Target, the DUF2383 domain-containing protein from Latilactobacillus: MLSQTETLSSVTYIMRCNQVVEKLLVFDTVFNEYTQTCRNIVLGRCLVNENLHSLKKYFQKNLVNLRHFVELTESINPPSYFTETNQRLKEAFRGYAESVEKMLSIIETENDSLILEKLQEIRQIQKDYCHQINEALADVAKLG

Starting minibinder: MSSSAPVPTPEQREVLAAFVRYVLVGDPGGPLDDEVVDRLVDRQLREHYADADELRAAVERIRRQL

Folding the sequences together gives this model.
Amino acid sequence: MLSQTETLSSVTYIMRCNQVVEKLLVFDTVFNEYTQTCRNIVLGRCLVNENLHSLKKYFQKNLVNLRHFVELTESINPPSYFTETNQRLKEAFRGYAESVEKMLSIIETENDSLILEKLQEIRQIQKDYCHQINEALADVAKLG
Amino acid sequence: MSSSAPVPTPEQREVLAAFVRYVLVGDPGGPLDDEVVDRLVDRQLREHYADADELRAAVERIRRQL
Repeated sequence: MLSQTETLSSVTYIMRCNQVVEKLLVFDTVFNEYTQTCRNIVLGRCLVNENLHSLKKYFQKNLVNLRHFVELTESINPPSYFTETNQRLKEAFRGYAESVEKMLSIIETENDSLILEKLQEIRQIQKDYCHQINEALADVAKLG
Repeated sequence: MSSSAPVPTPEQREVLAAFVRYVLVGDPGGPLDDEVVDRLVDRQLREHYADADELRAAVERIRRQL
């Protein structure tokens, strides 16, 4: 764990923050699509073979990938000037991942069901974390 | 801030498609259905870029990751 523990330069840190956010946006696109698919299944607007059980299994696969991504972002060592902003980013990334975990937990496999109001609440939480990430990134850009 | 997504150049679209594969599969040329990738790129354009300038800047950053 000691091979690259040096504090990043401001330019490198800003670049790494942008790269991390670009990757998160891909995951967010995936989970927005899953939210719509869940809604369609519950409302009976789905193909014969589409069900929440299969979707949950796919969610689990993408959640594993997201967790690895968040762990990598937590290893970024910011210049001291960015310490507070970096903490905001890390907390928002972790919060985003936790909200995806909660999204998976509301799918009841035995009954192949979920409560749409809870789904929407969790999606809103995910959007709120994305907003917090964008605000922190904007603050990083201003400070640089 | 309009409801319309920016229109990518063919080159920008290729970069976004490659990035989707890179992020989701982790390996160059990893297996994802072309139709899934295209759908995710279209959604990415709608959801995450307000205008052509924002898209251009994002694609430049993404190229450096590939």

All structures and effects on binding described here come from computation and have not been tested experimentally.

## Step 1: E47P

Under the E47P mutation, interaction with the target is predicted to be essentially unaffected. Proline gives up the hydrogen bond from E47 to target N32, and binder R43 and Q44 lose some packing. Meanwhile, binder Y22 reaches target F69, and the backbones of binder V23 and L24 gain hydrogen bonds. These shifts may cancel out, and the starting design remains the running best.

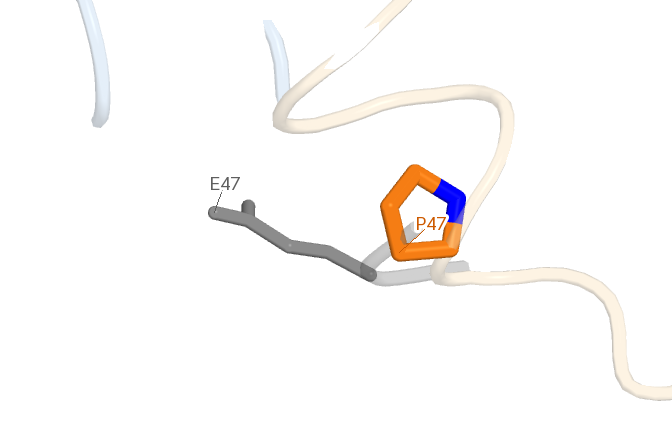
E47P, with the old binder laid onto the new pose, the old side chain gray and the new one orange; target residues, blue in the close-ups, are too distant to appear here. Each close-up shows one of several predicted models, with close polar atoms joined by dashes; the discussion ignores those that don't recur across predictions.

## Step 2: R61F

With R61F, the binder may well bind far less avidly, according to the model. In helix 3, R61 lies against target N18 and forms a salt bridge with target E22. The variant cannot be placed reliably, perhaps because a rigid, nonpolar ring suits these polar neighbors poorly.

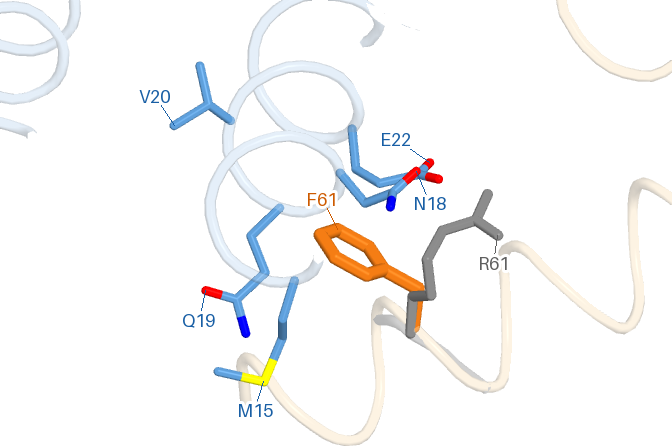
R61F laid onto the earlier pose, near target N18, Q19 and E22.

## Step 3: L24F

The binder is modified through L24F, and its predicted affinity falls sharply. L24, in helix 1, rests on the hydrophobic target residues V26, F27 and V30, while its backbone hydrogen-bonds to target N65. Phenylalanine is also hydrophobic, but leaves the binding mode uncertain, suggesting that shape matters too.

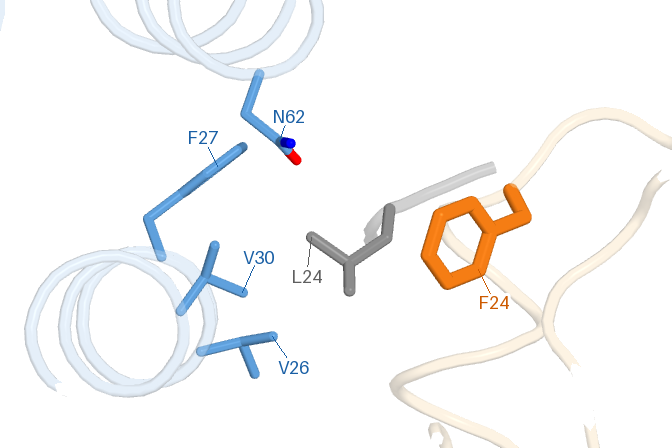
L24F laid onto the earlier pose, beside target V26, F27 and V30.

## Step 4: R61N

Under R61N, the modeled interaction is favored. Asparagine gives up the salt bridge to target E22 and only grazes target N18, Q19 and E22, so the contacts do not explain the gain. Taken with R61F, the result suggests that a compact polar residue suits this position better than a large one. This variant becomes the running best.

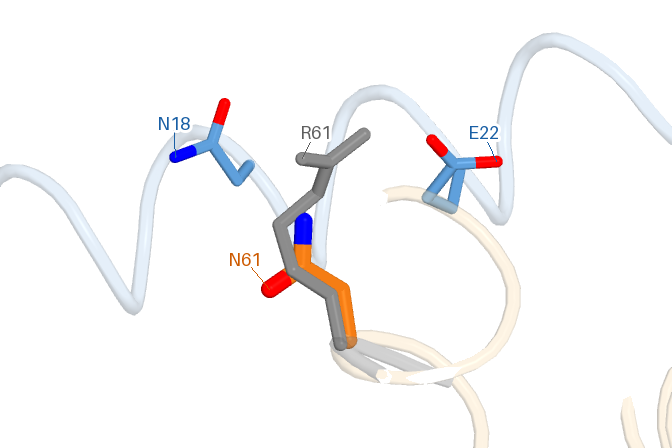
R61N beside target N18 and E22.

## Step 5: I62L

With I62L, the binder is expected to bind much less avidly. Both isomers sit in helix 3 against target E22, so the contacts offer no explanation. Moving the side-chain branch may disturb the fit within the binder itself.

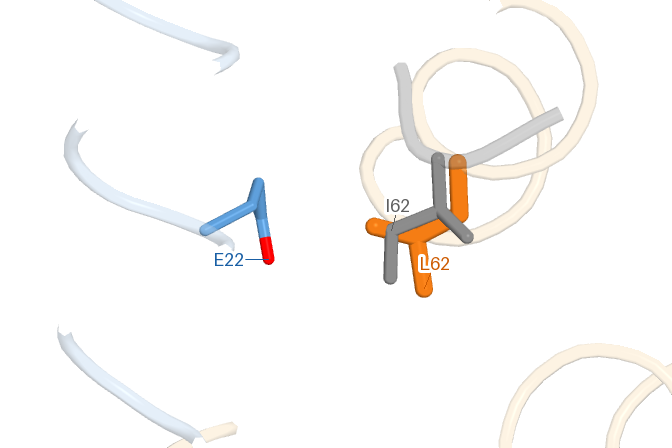
I62L next to target E22.

## Step 6: I62H

The mutation is I62H, and computed affinity drops steeply. Histidine keeps the contact with target E22 and adds a hydrogen bond to it, as do binder N61 and Q65, while binder H48 loses its packing against target D28. Extra hydrogen bonds evidently do not guarantee a better design. Both substitutions here point to a need for isoleucine's particular shape.

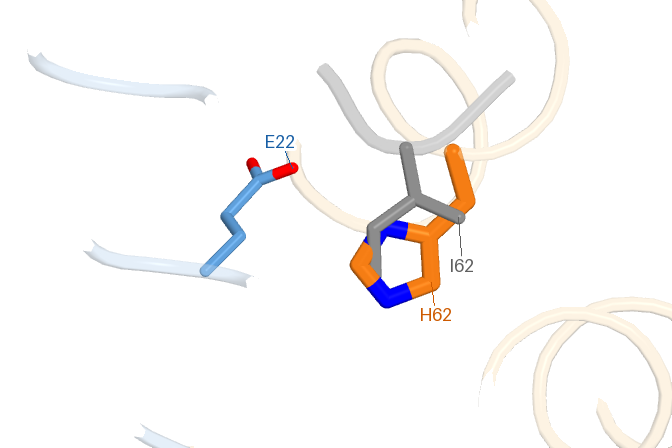
I62H next to target E22.

## Step 7: Y22E + L40E

Under Y22E + L40E, interaction is predicted to be strongly disfavored, and no dependable pose emerges. Binder Y22 only brushes target K23, whereas L40, in helix 2, covers target V30. A carboxylate at position 40 would face that nonpolar residue and lie near the acidic target E33. This is a plausible cost, but the two mutations cannot be separated.

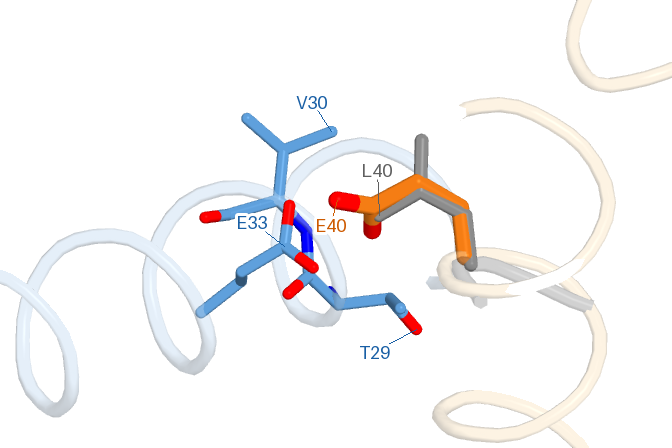
L40E laid onto the earlier pose, near target T29, V30 and E33.

## Step 8: L24M + R43D

With L24M + R43D, the model suggests that the binder holds on less avidly. Methionine keeps only target V30 among leucine's partners, and aspartate puts a negative charge beside target E33. Binder L40 gains contact with that glutamate, but binder E47 loses its hold on target N32. Thinner packing and charge repulsion could each contribute.

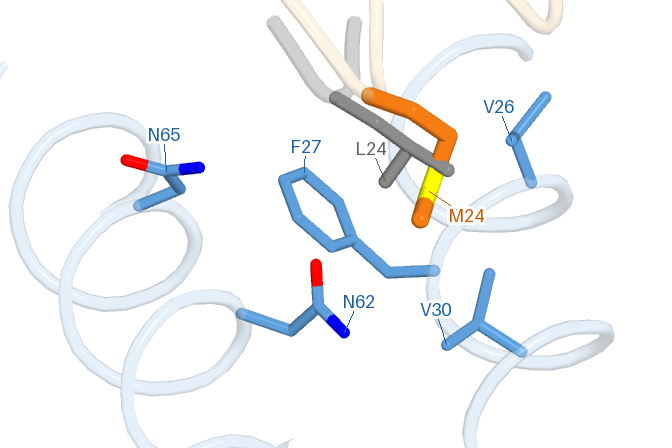
L24M with target V26, F27, V30, N62 and N65.

## Step 9: L40I

The binder acquires L40I, and its predicted affinity falls a long way. Isoleucine meets target T29 instead of V30. Further along helix 2, binder R43 shifts from target E33 toward N32, binder E47 loses its packing on target N32, and binder H48 loses its hydrogen bond to the backbone of target L25. Branching close to the backbone may change how the whole helix sits.

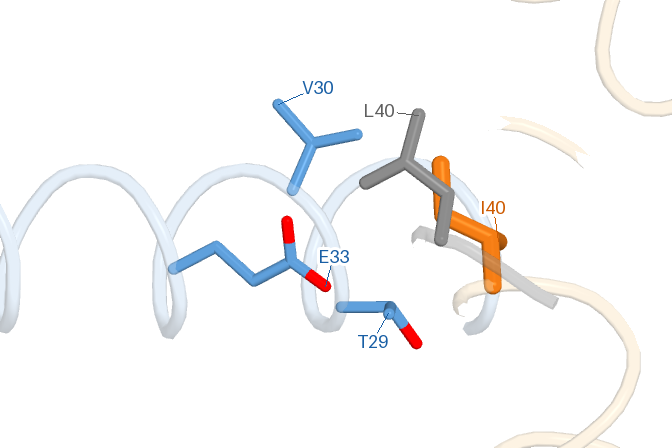
L40I near target T29, V30 and E33.

## Step 10: V23Y

Under V23Y, the computed interaction is heavily disfavored. V23, in helix 1, nestles among target K23, V26 and F27. With tyrosine the model finds no convincing arrangement, probably because a space that fits valine cannot hold an aromatic ring.

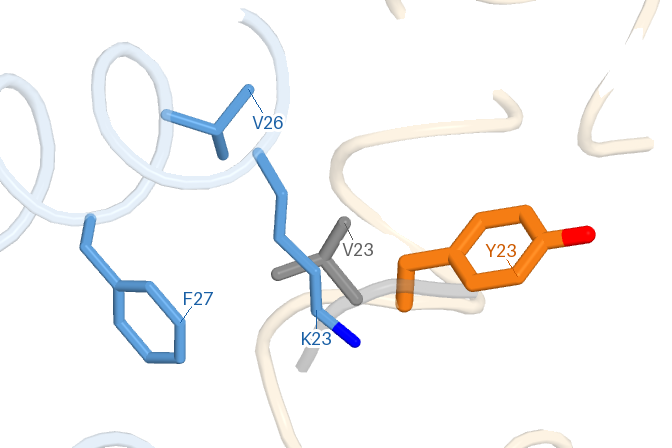
V23Y among target K23, V26 and F27.

## Step 11: V23L + Q44F

With V23L + Q44F, binding is expected to be far less avid. Binder Q44, in helix 2, lies on target L25 and V26 and hydrogen-bonds to target T29. The mutations enlarge two side chains that both touch target V26, and the pose becomes uncertain. Crowding is a reasonable guess, though either mutation could be responsible.

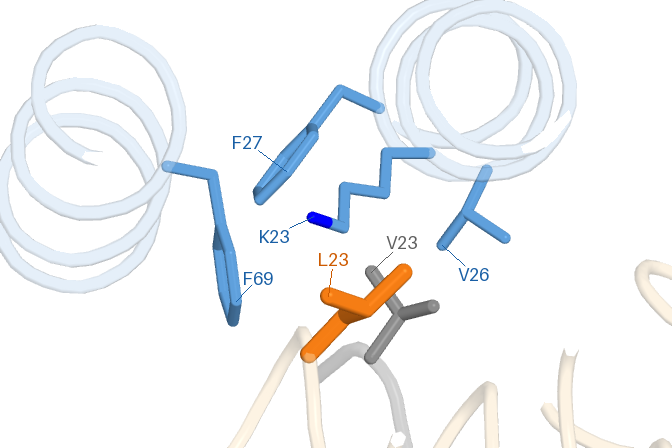
V23L with target K23, V26, F27 and F69.

## Step 12: L40Y

The change is L40Y, and modeled affinity declines severely. Tyrosine replaces the leucine over target V30, and the complex can no longer be modeled with confidence. Together with the isoleucine and glutamate variants, this suggests that the site needs leucine's combination of size, branching and nonpolar surface.

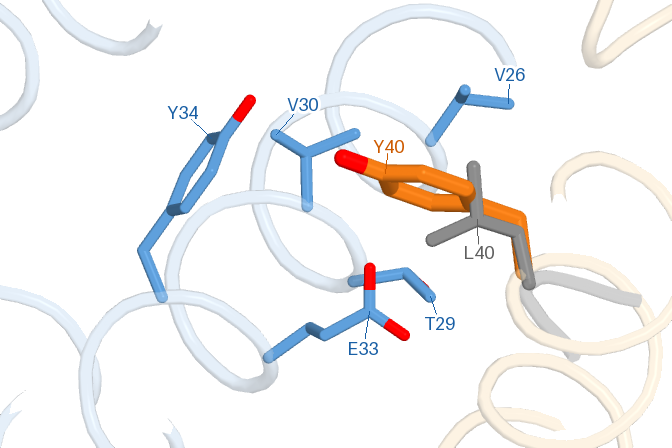
L40Y laid onto the earlier pose, near target V26, T29, V30, E33 and Y34.

## Step 13: Q65M

Under Q65M, interaction with the target is predicted to be favored. Near the binder's C-terminus, Q65 touches target Q19 and hydrogen-bonds to its backbone. Methionine gives up that bond but stretches across target Q19, E22 and K23. These polar residues have nonpolar carbon stems, which likely make a good surface for a flexible hydrophobic side chain. Q65M joins R61N in the running best.

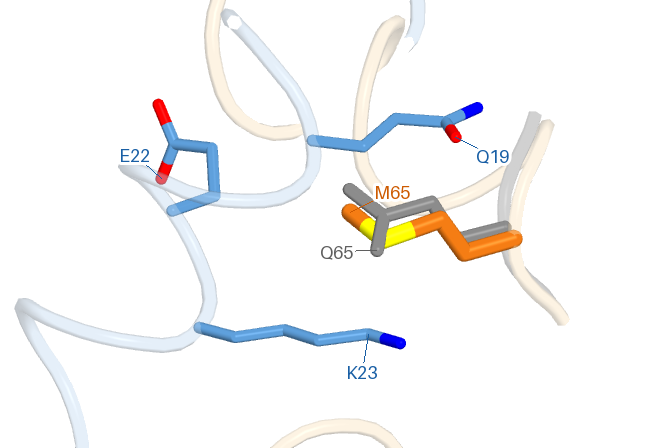
Q65M against target Q19, E22 and K23.

## Step 14: Q44L + D51S

With Q44L + D51S, the binder may well bind more avidly, the model indicates. Leucine keeps the contacts with target L25 and V26 but loses the hydrogen bond to target T29. Binder Y49 now also reaches target L25, while binder H48 loses its bond to that residue's backbone.

Position 51 sits in a loop and makes no lasting target contact with either side chain. A better hydrophobic match at 44 is a plausible explanation, but an indirect effect of serine cannot be excluded. Both mutations enter the running best.

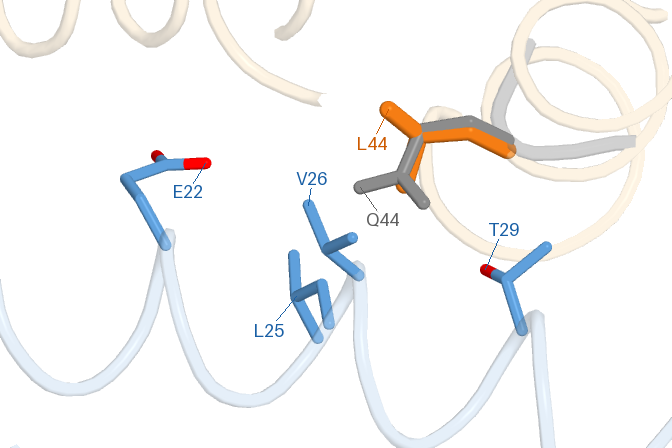
Q44L with target E22, L25, V26 and T29.

## Step 15: L24E

The binder is altered through L24E, and its expected affinity falls. Glutamate still touches target V30, but loses target V26 and F27 and the backbone hydrogen bond to target N65. Methionine shows the same losses in step 8, so leucine's branched shape probably helps it fill this patch. A charge on a nonpolar surface may add a further cost.

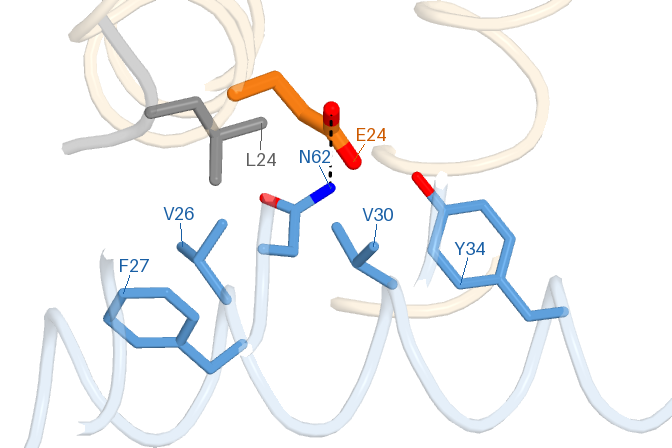
L24E near target V26, F27, V30, Y34 and N62.

## Step 16: L44I

Under L44I, the modeled interaction is greatly disfavored. Isoleucine keeps target V26 but trades target L25 for T29. As at binder position 40, exchanging leucine for its isomer redirects the packing, which suggests that hydrophobicity helps only when the side chain reaches the appropriate partner.

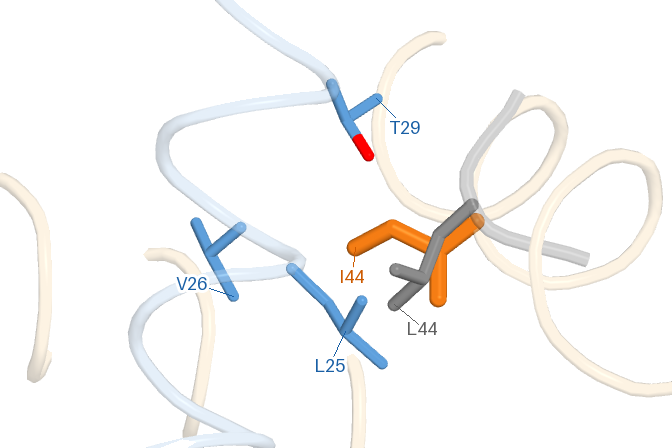
L44I beside target L25, V26 and T29.

## Step 17: A58Y

With A58Y, the binder is predicted to bind far less avidly. Alanine, in helix 3, hardly reaches target E22. Tyrosine makes full contact with it, but binder Y49 loses its packing against target L25. The added bulk may displace a more useful neighbor.

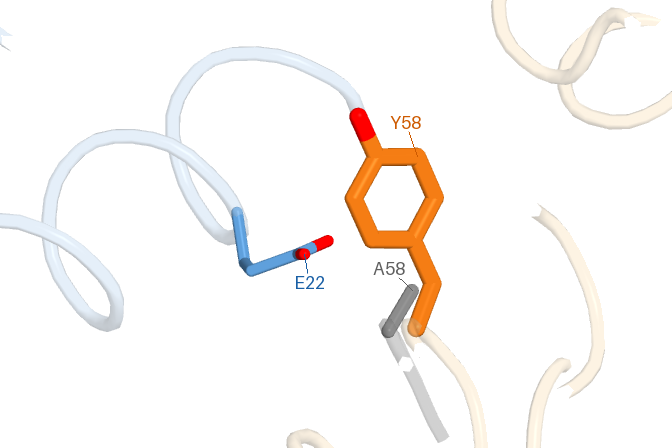
A58Y next to target E22.

## Step 18: R64P

The mutation is R64P, and computed affinity rises. Neither arginine nor proline does more than skim target Q19, but binder N61 now settles against target E22 and hydrogen-bonds to it. Proline usually disrupts helices, yet so close to the chain's end it may simply reshape the last turn, with an indirect benefit. R64P is carried into the running best.

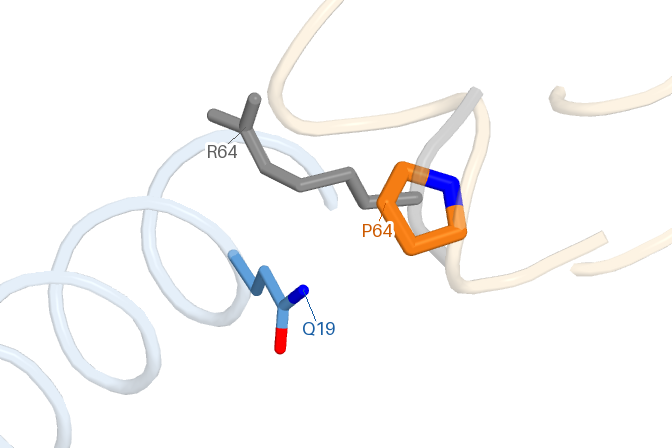
R64P near target Q19.

## Step 19: E47D + A58K

Under E47D + A58K, interaction is predicted to be disfavored. The shorter aspartate keeps the hydrogen bond to target N32 but loses the packing against it. Lysine forms a salt bridge with target E22, while binder Y49 and N61 both lose their hydrogen bonds to that residue. The new bridge may cost more than it brings, although neither mutation is tested alone.

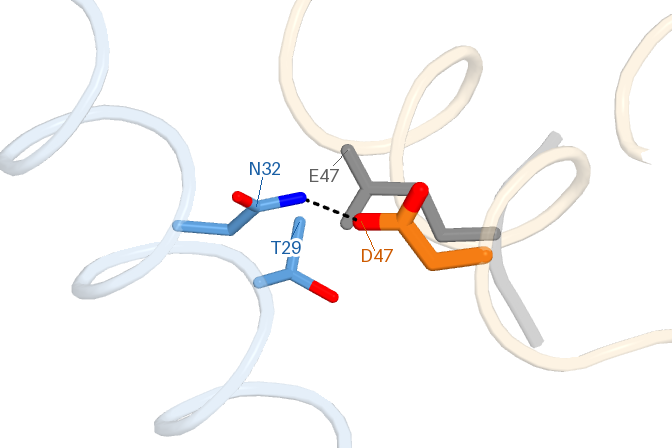
E47D beside target T29 and N32.

## What the predictions favor

The best design overall is that of step 18, carrying Q44L + D51S + R61N + R64P + Q65M, and it is predicted to bind far better than the starting design.

Final sequence: MSSSAPVPTPEQREVLAAFVRYVLVGDPGGPLDDEVVDRLVDRLLREHYASADELRAAVENIRPML

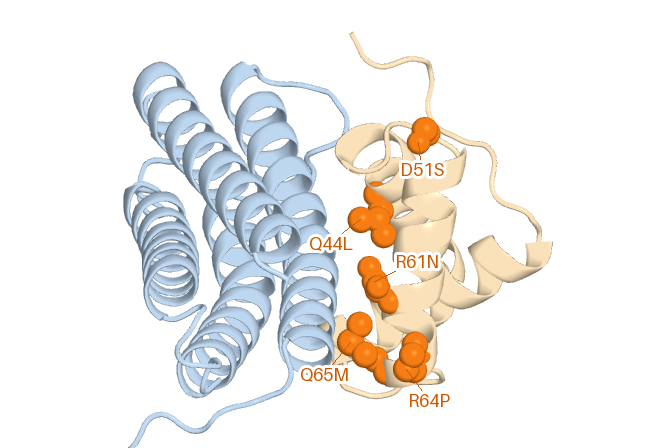
The final complex, with the target pale blue, the binder pale orange and the side chains that differ from the start as orange spheres.

The predictions favor closely fitted hydrophobic side chains over target L25, V26, F27 and V30. Binder F19 and V23 cover target K23 and V26, with V23 also reaching F27. Leucines at binder positions 24, 40 and 44 complete this core, and the backbone of L24 hydrogen-bonds to target N65.

Beside the core, polar partners are retained: binder R39 and R43 at target E33, binder E47 at target N32, and binder H48 at target D28. The E47 contact appears dispensable. Around target E22, the models prefer hydrogen bonds from binder Y49 and a compact N61, with isoleucine at 62 and a small residue at 58. Proline suits binder position 64, and methionine at 65 covers the stems of target Q19 and K23.

The predictions argue against new aromatic rings at binder positions 23, 24, 40, 58 and 61, and against swapping leucine and isoleucine at 40, 44 or 62. Acidic side chains facing the hydrophobic patch or target E33 also look unfavorable, though some of that evidence comes from paired mutations. An added hydrogen bond or salt bridge is best judged by what happens to the contacts around it.